Q: How does a small protein grip a surface where charged arginines lie among hydrophobic side chains and exposed backbone? That is the problem at this site on primosomal replication protein N, from a Gammaproteobacteria bacterium.

The target sequence: MVVNPGNGGQPDNQLVLTGQLLKSAEVRTTPAGIPIARFVIAHQSRRSEAGQVRDVECRMSVVASGQALSAAVRQQPPGTWLKVTGFLSRAGYRAPDLRVALHALKIETVEIPVE

The starting design, a 94-residue minibinder: GDIDDLSPEELRRLRRRFRRNIRRLIREYKDFPESLKRKLKGNDKMIDKLFDKLLKKYGKKFVEDFLEVVDDADEYGVDQELKEYFAVFEEVLQ

Here is the predicted structure of the unmutated complex.
Amino acid sequence: MVVNPGNGGQPDNQLVLTGQLLKSAEVRTTPAGIPIARFVIAHQSRRSEAGQVRDVECRMSVVASGQALSAAVRQQPPGTWLKVTGFLSRAGYRAPDLRVALHALKIETVEIPVE
Amino acid sequence: GDIDDLSPEELRRLRRRFRRNIRRLIREYKDFPESLKRKLKGNDKMIDKLFDKLLKKYGKKFVEDFLEVVDDADEYGVDQELKEYFAVFEEVLQ
Repeated sequence: MVVNPGNGGQPDNQLVLTGQLLKSAEVRTTPAGIPIARFVIAHQSRRSEAGQVRDVECRMSVVASGQALSAAVRQQPPGTWLKVTGFLSRAGYRAPDLRVALHALKIETVEIPVE
Repeated sequence: GDIDDLSPEELRRLRRRFRRNIRRLIREYKDFPESLKRKLKGNDKMIDKLFDKLLKKYGKKFVEDFLEVVDDADEYGVDQELKEYFAVFEEVLQ
């Protein structure tokens, strides 16, 4: 197979990550009036890797562009569990090449039982 | 209007910051539009003209928001914002 069928002929670039909102999202508006929310989610899970179960944690910068996506996070308090589906891009043109951010295509609040 | 909210010192500081950041973008941002580069590279008078037009048409907040985007570019992908700002800059300089 030569083509990536789920992406209109583009190479695959998809990430789904669930984590807790660390701080309230910062929302700014572009000149065209498009709101863009920026925030960080903290992920924690346990994963099997090479036959070993390991604790996994990371923090991911998320960019949520547009009315619907930004509204989904704008009023969410820190600690809210968010499942973010999107793609990776470089963090910024002045950032180290390996630093990336998750550009959201979908944001869902999820319930994680805590006691 | 919005220019009347700035002291002379505040205006001078904002102009210098704008000029410095335009020069930085031309140097560092490889997708900086060629049309703008031709007009602005090495041309502080044209950069100042752009600043004056933006301030007059859109106000202090517009300029400050642009400069915050440039400041945040080491943390965030800002290609979408920059593309929109550059389109405004091109329009204003026509």

A: The site spans strands and loops. The binder starts with its fourth and fifth helices, and the loop between them, facing target residues including R28, P31, R38, Y93 and R94. All structures and effects on binding here are computed, not measured in a laboratory. Each trial is compared with the incumbent, the best design so far.

Q: Take binder substitution D74E. Is predicted binding up, down or flat?

A: Flat. In the binder's loop, D74 rests against target R94 and has a backbone hydrogen bond with target R99. The longer glutamate only grazes that area, while binder E28 gains a salt bridge to R94, perhaps compensating. The starting design remains the incumbent.

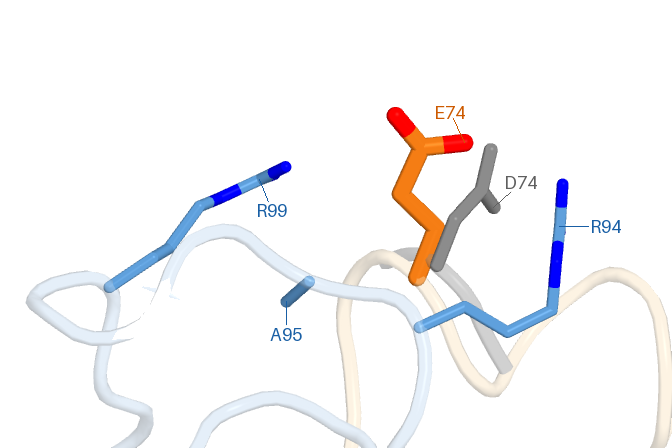
D74E near target R94, A95 and R99, with the old side chain gray, the new one orange and target residues blue. Throughout, dashed lines are the polar contacts of just the one model drawn; the text follows the consensus of the predictions, so the two can differ.

Q: How does E81P alter the way the binder recognises the target?

A: Predicted recognition worsens, so E81 stays. From the fifth helix, it lies against target I36 and forms a salt bridge with target R38. Proline removes the charge and tends to disrupt helices. Either could matter, but the variant's placement is too uncertain to describe its contacts.

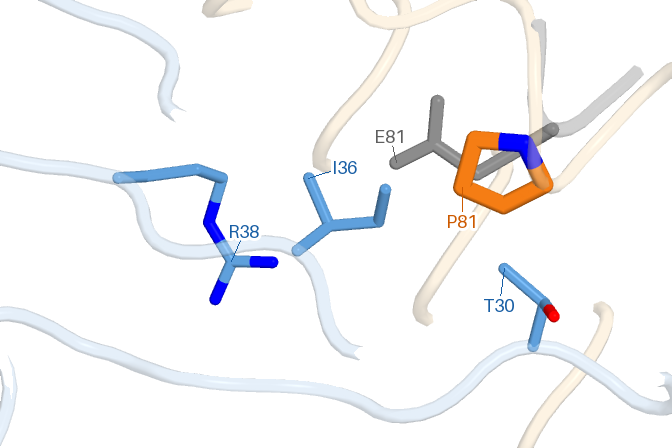
E81P with target T30, I36 and R38.

Q: Tell me if E75W compromises binding.

A: No, predicted binding is intact but no better. Loop residue E75 makes only glancing contact with target A91 and R99, whereas tryptophan lies along target G92, Y93 and R94. Losses elsewhere, including binder E68's salt bridge to target R28, may cancel that gain. It is not kept.

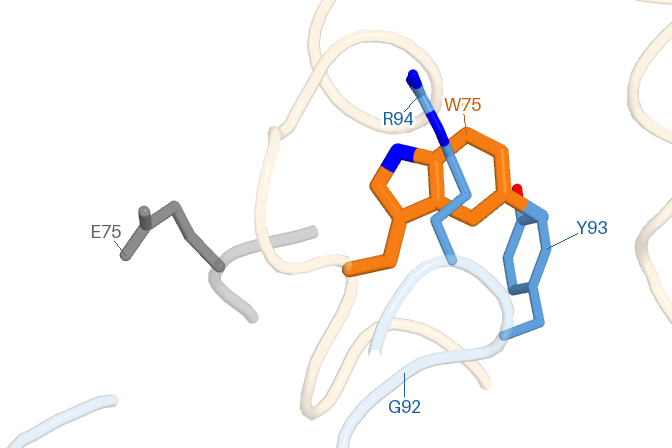
E75W beside target G92, Y93 and R94, with the old binder laid onto the new pose.

Q: Up, down or flat for Y76F?

A: Up, in the prediction. The tyrosine in this loop position leans on target R38. Phenylalanine keeps that contact and also reaches target F39, S61, V62 and V63, while its backbone hydrogen bond moves from target A91 to G92. Without a hydroxyl to accommodate, the ring probably settles more easily into this partly hydrophobic patch. This becomes the incumbent.

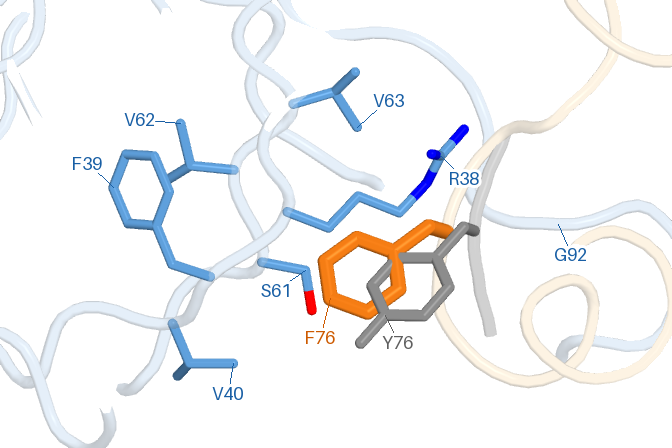
Y76F among target R38, F39, V40, S61, V62, V63 and G92.

Q: What does G77P do to recognition?

A: Modelled recognition improves, and the proline is carried forward. Glycine offers only a backbone hydrogen bond to target R38. Proline preserves it and sets its ring against target V63, A91, A101 and H103. It plausibly fills empty space while stiffening the binder's loop.

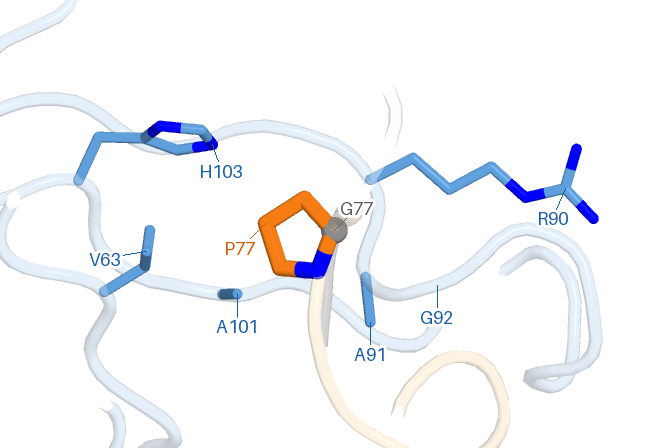
G77P with target V63, R90, A91, G92, A101 and H103.

Q: Does D72W compromise binding?

A: Yes, binding is predicted to suffer, and D72 stays. On the fourth helix, this aspartate forms salt bridges with target R28 and R38, though it sits near the like charge of target E26. Tryptophan lies against the same residues without charge pairing or a hydrogen bond. Packing alone seems a poor exchange at so polar a spot.

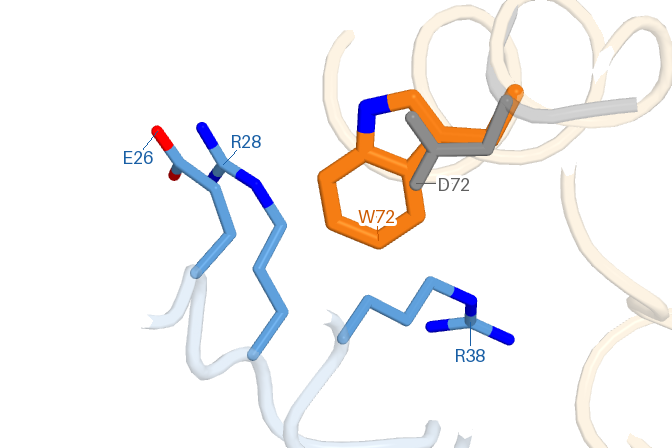
D72W against target E26, R28 and R38.

Q: Which way does binding go with V70D?

A: It is predicted to stay flat. This fourth-helix position keeps its backbone hydrogen bond with target R94, and the aspartate adds a hydrogen bond to target Y93. However, binder D74 loses its salt bridge to R94, so the changes may balance. The incumbent is unchanged.

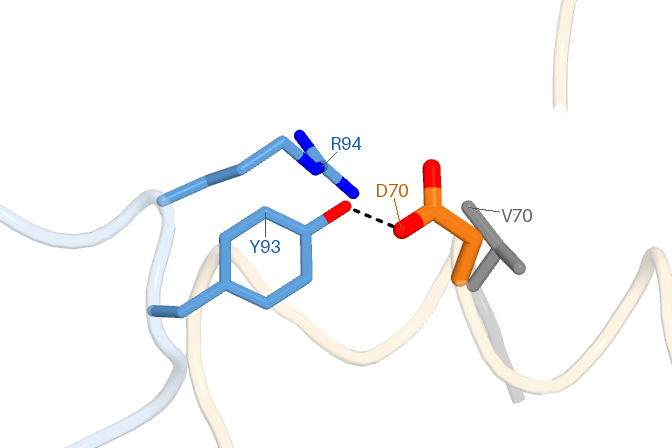
V70D near target Y93 and R94.

Q: How does E28I affect recognition?

A: Predicted recognition is unchanged. On the binder's first helix, E28 just brushes target Y93 and R94, and isoleucine sits more closely against them. The extra hydrophobic contact brings no evident benefit and is not kept.

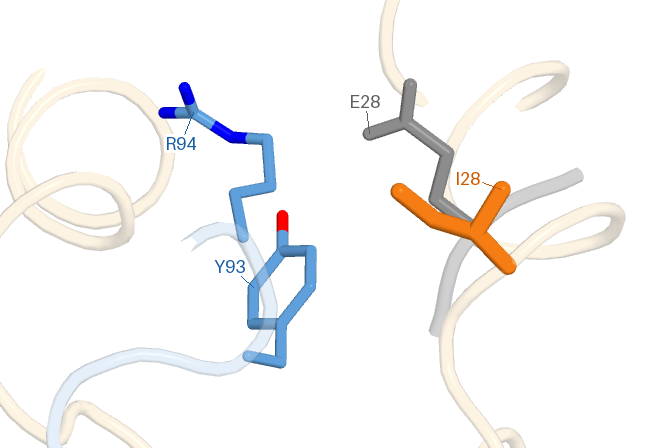
E28I beside target Y93 and R94.

Q: Tell me whether Y29W+D72Y+D74E compromises binding.

A: Yes, computed binding is compromised, and the set is dropped. In a binder loop, W29 contacts target Y93 as the tyrosine did. Binder Y72 gives up the aspartate's salt bridges, but lies against target R28 and R38 and hydrogen bonds to target E26. Binder E74 loses the salt bridge D74 makes with target R94. Shedding charge pairs at both positions may be too costly, though no single substitution can be blamed.

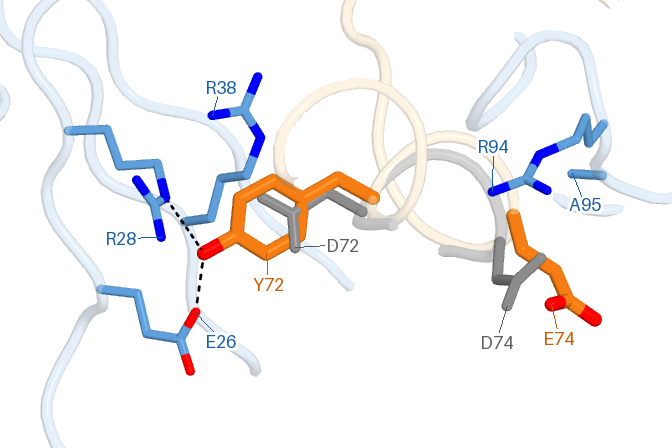
D72Y and D74E with target E26, R28, R38, R94 and A95.

Q: And Y29W+V70D+D72Y: up, down or flat?

A: Predicted binding is up, making this the new incumbent. Binder W29 and Y72 make the same contacts as in the previous trial, with the tyrosine's hydrogen bond replacing a likely repulsion from target E26. This time binder D74 is retained, and binder D70 adds a hydrogen bond to target Y93 and a salt bridge to target R94. Short acids around R94 may be what separates the sets, but V70D alone is flat, so the credit belongs to the combination.

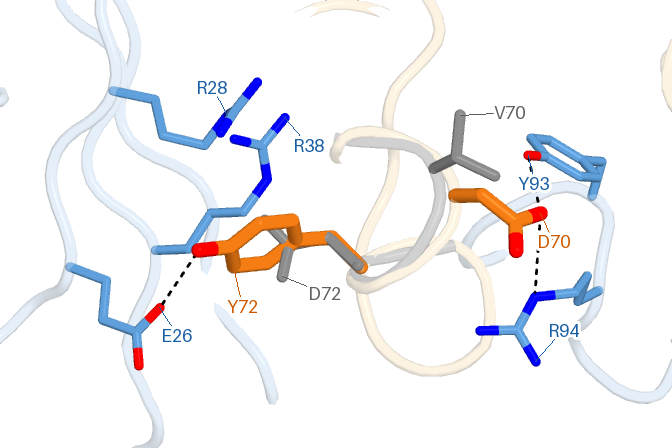
D72Y and V70D with target E26, R28, R38, Y93 and R94.

Q: How does D70L+A73D+F76Y alter recognition?

A: Recognition worsens greatly in the model, so none is kept. Binder L70 has no stable contact, forfeiting the aspartate's bonds to target Y93 and R94. At the end of the fourth helix, D73 gains a salt bridge to R94 but loses the alanine's backbone hydrogen bonds with target G92 and A95. Binder Y76 occupies much the same patch as phenylalanine and hydrogen bonds to the backbone of target F39. The new bonds apparently fall short, but the cost cannot be divided among the substitutions.

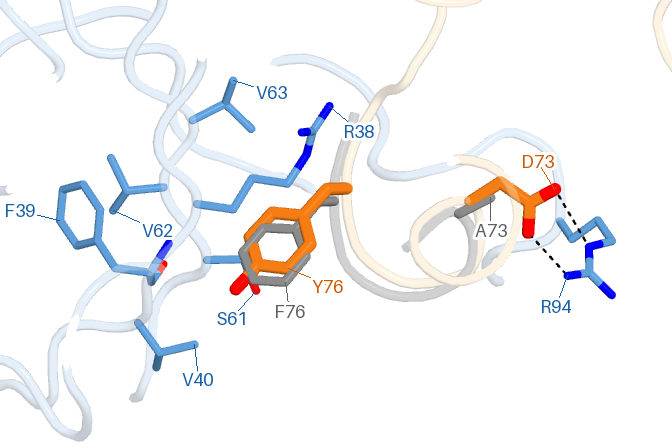
F76Y and A73D with target R38, F39, V40, S61, V62, V63 and R94.

Q: Is binding compromised by E81M?

A: Yes, severely, according to the prediction. Binder E81 now forms salt bridges with target R28 and R38 while touching target T30 and I36. Methionine contacts only R28 and T30, and binder E68 also loses its salt bridge to R28. Since methionine suits helices well, the missing negative charge is the likelier cause. E81 stays.

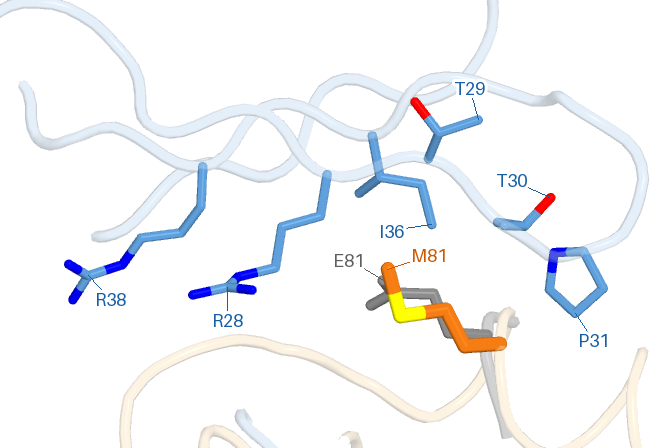
E81M with target R28, T29, T30, P31, I36 and R38.

Q: Up, down or flat after F76W?

A: Down, as modelled, so F76 stays. Tryptophan occupies roughly the same patch, reaching target V40 and V63 but leaving V62. Nearby, binder A73 loses its backbone hydrogen bonds with target G92 and Y93. The larger ring may fit only by displacing the neighbouring backbone.

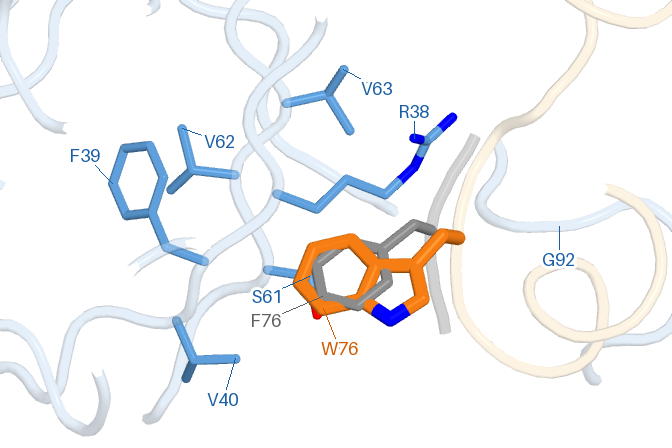
F76W among target R38, F39, V40, S61, V62, V63 and G92.

Q: What happens to recognition with V78S?

A: It is predicted to worsen sharply, and V78 stays. This loop valine sits against the ring of target Y93, which the smaller, polar serine scarcely reaches. Hydrogen bonds from binder Y72 to target E26 and from binder E75 to target S61 also disappear, suggesting that valine helps seat the whole loop.

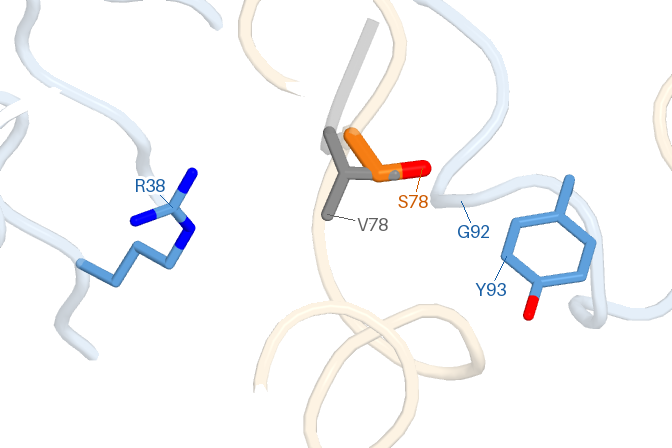
V78S near target R38, G92 and Y93.

Q: Tell me if A73D by itself compromises binding.

A: Yes, predicted binding weakens, and A73 stays. The alanine's backbone hydrogen bonds run along target G92 through A95. Aspartate adds a salt bridge to target R94 and a hydrogen bond to target Y93, but the bonds with G92 and A95 go, as does binder D70's bond to Y93. A small side chain probably lets the backbones approach more closely.

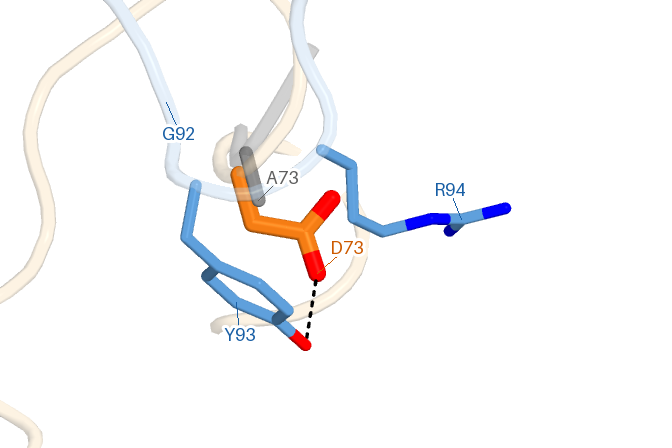
A73D beside target G92, Y93 and R94.

Q: Is binding up, down or flat with F76D?

A: Far down, by prediction, and the incumbent holds. Aspartate forms salt bridges with target R28 and R38 but abandons target F39, S61 and V62, and binder Y72 loses its hydrogen bond to target E26. Extra charge pairing apparently cannot replace a ring that fills this patch.

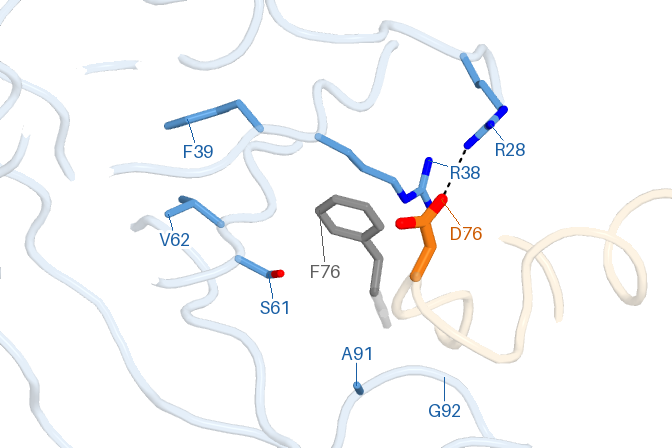
F76D with target R28, R38, F39, S61, V62, A91 and G92.

Q: Which design comes out best overall?

A: The one carrying Y29W+V70D+D72Y+Y76F+G77P. It is predicted to bind far better than the start, with a confidently modelled interface.

Its sequence: GDIDDLSPEELRRLRRRFRRNIRRLIREWKDFPESLKRKLKGNDKMIDKLFDKLLKKYGKKFVEDFLEVDDYADEFPVDQELKEYFAVFEEVLQ

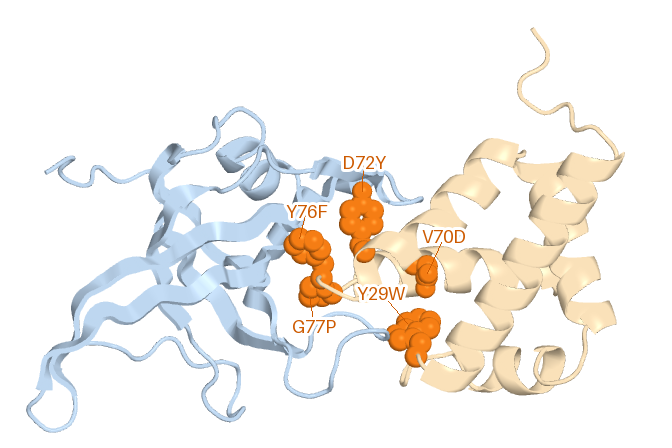
The final complex, with the target pale blue, the binder pale orange and side chains that differ from the start as orange spheres.

Q: What does this target want from a binder?

A: The predictions favor a closely fitting hydrophobic loop flanked by acids. Binder position 76 does best with phenylalanine against target R38, F39, S61 and V62, position 77 with proline against target V63, A91, A101 and H103, and position 78 with valine against target Y93. A small alanine at 73 suits backbone pairing with target G92 through A95.

Around that loop, they favor binder E81 paired with target R28 and R38, and binder D70 and D74 beside target R94. Binder Y72, hydrogen bonded to target E26, is supported only in combination with W29 and D70.

They argue against removing the charge at binder position 81, putting tryptophan at 72 or 76, restoring the hydroxyl at 76, or placing serine at 78. Even on this arginine-rich surface, aspartate at 73 or 76 lowers predicted binding, probably because its salt bridges come at the expense of backbone pairing or hydrophobic fit.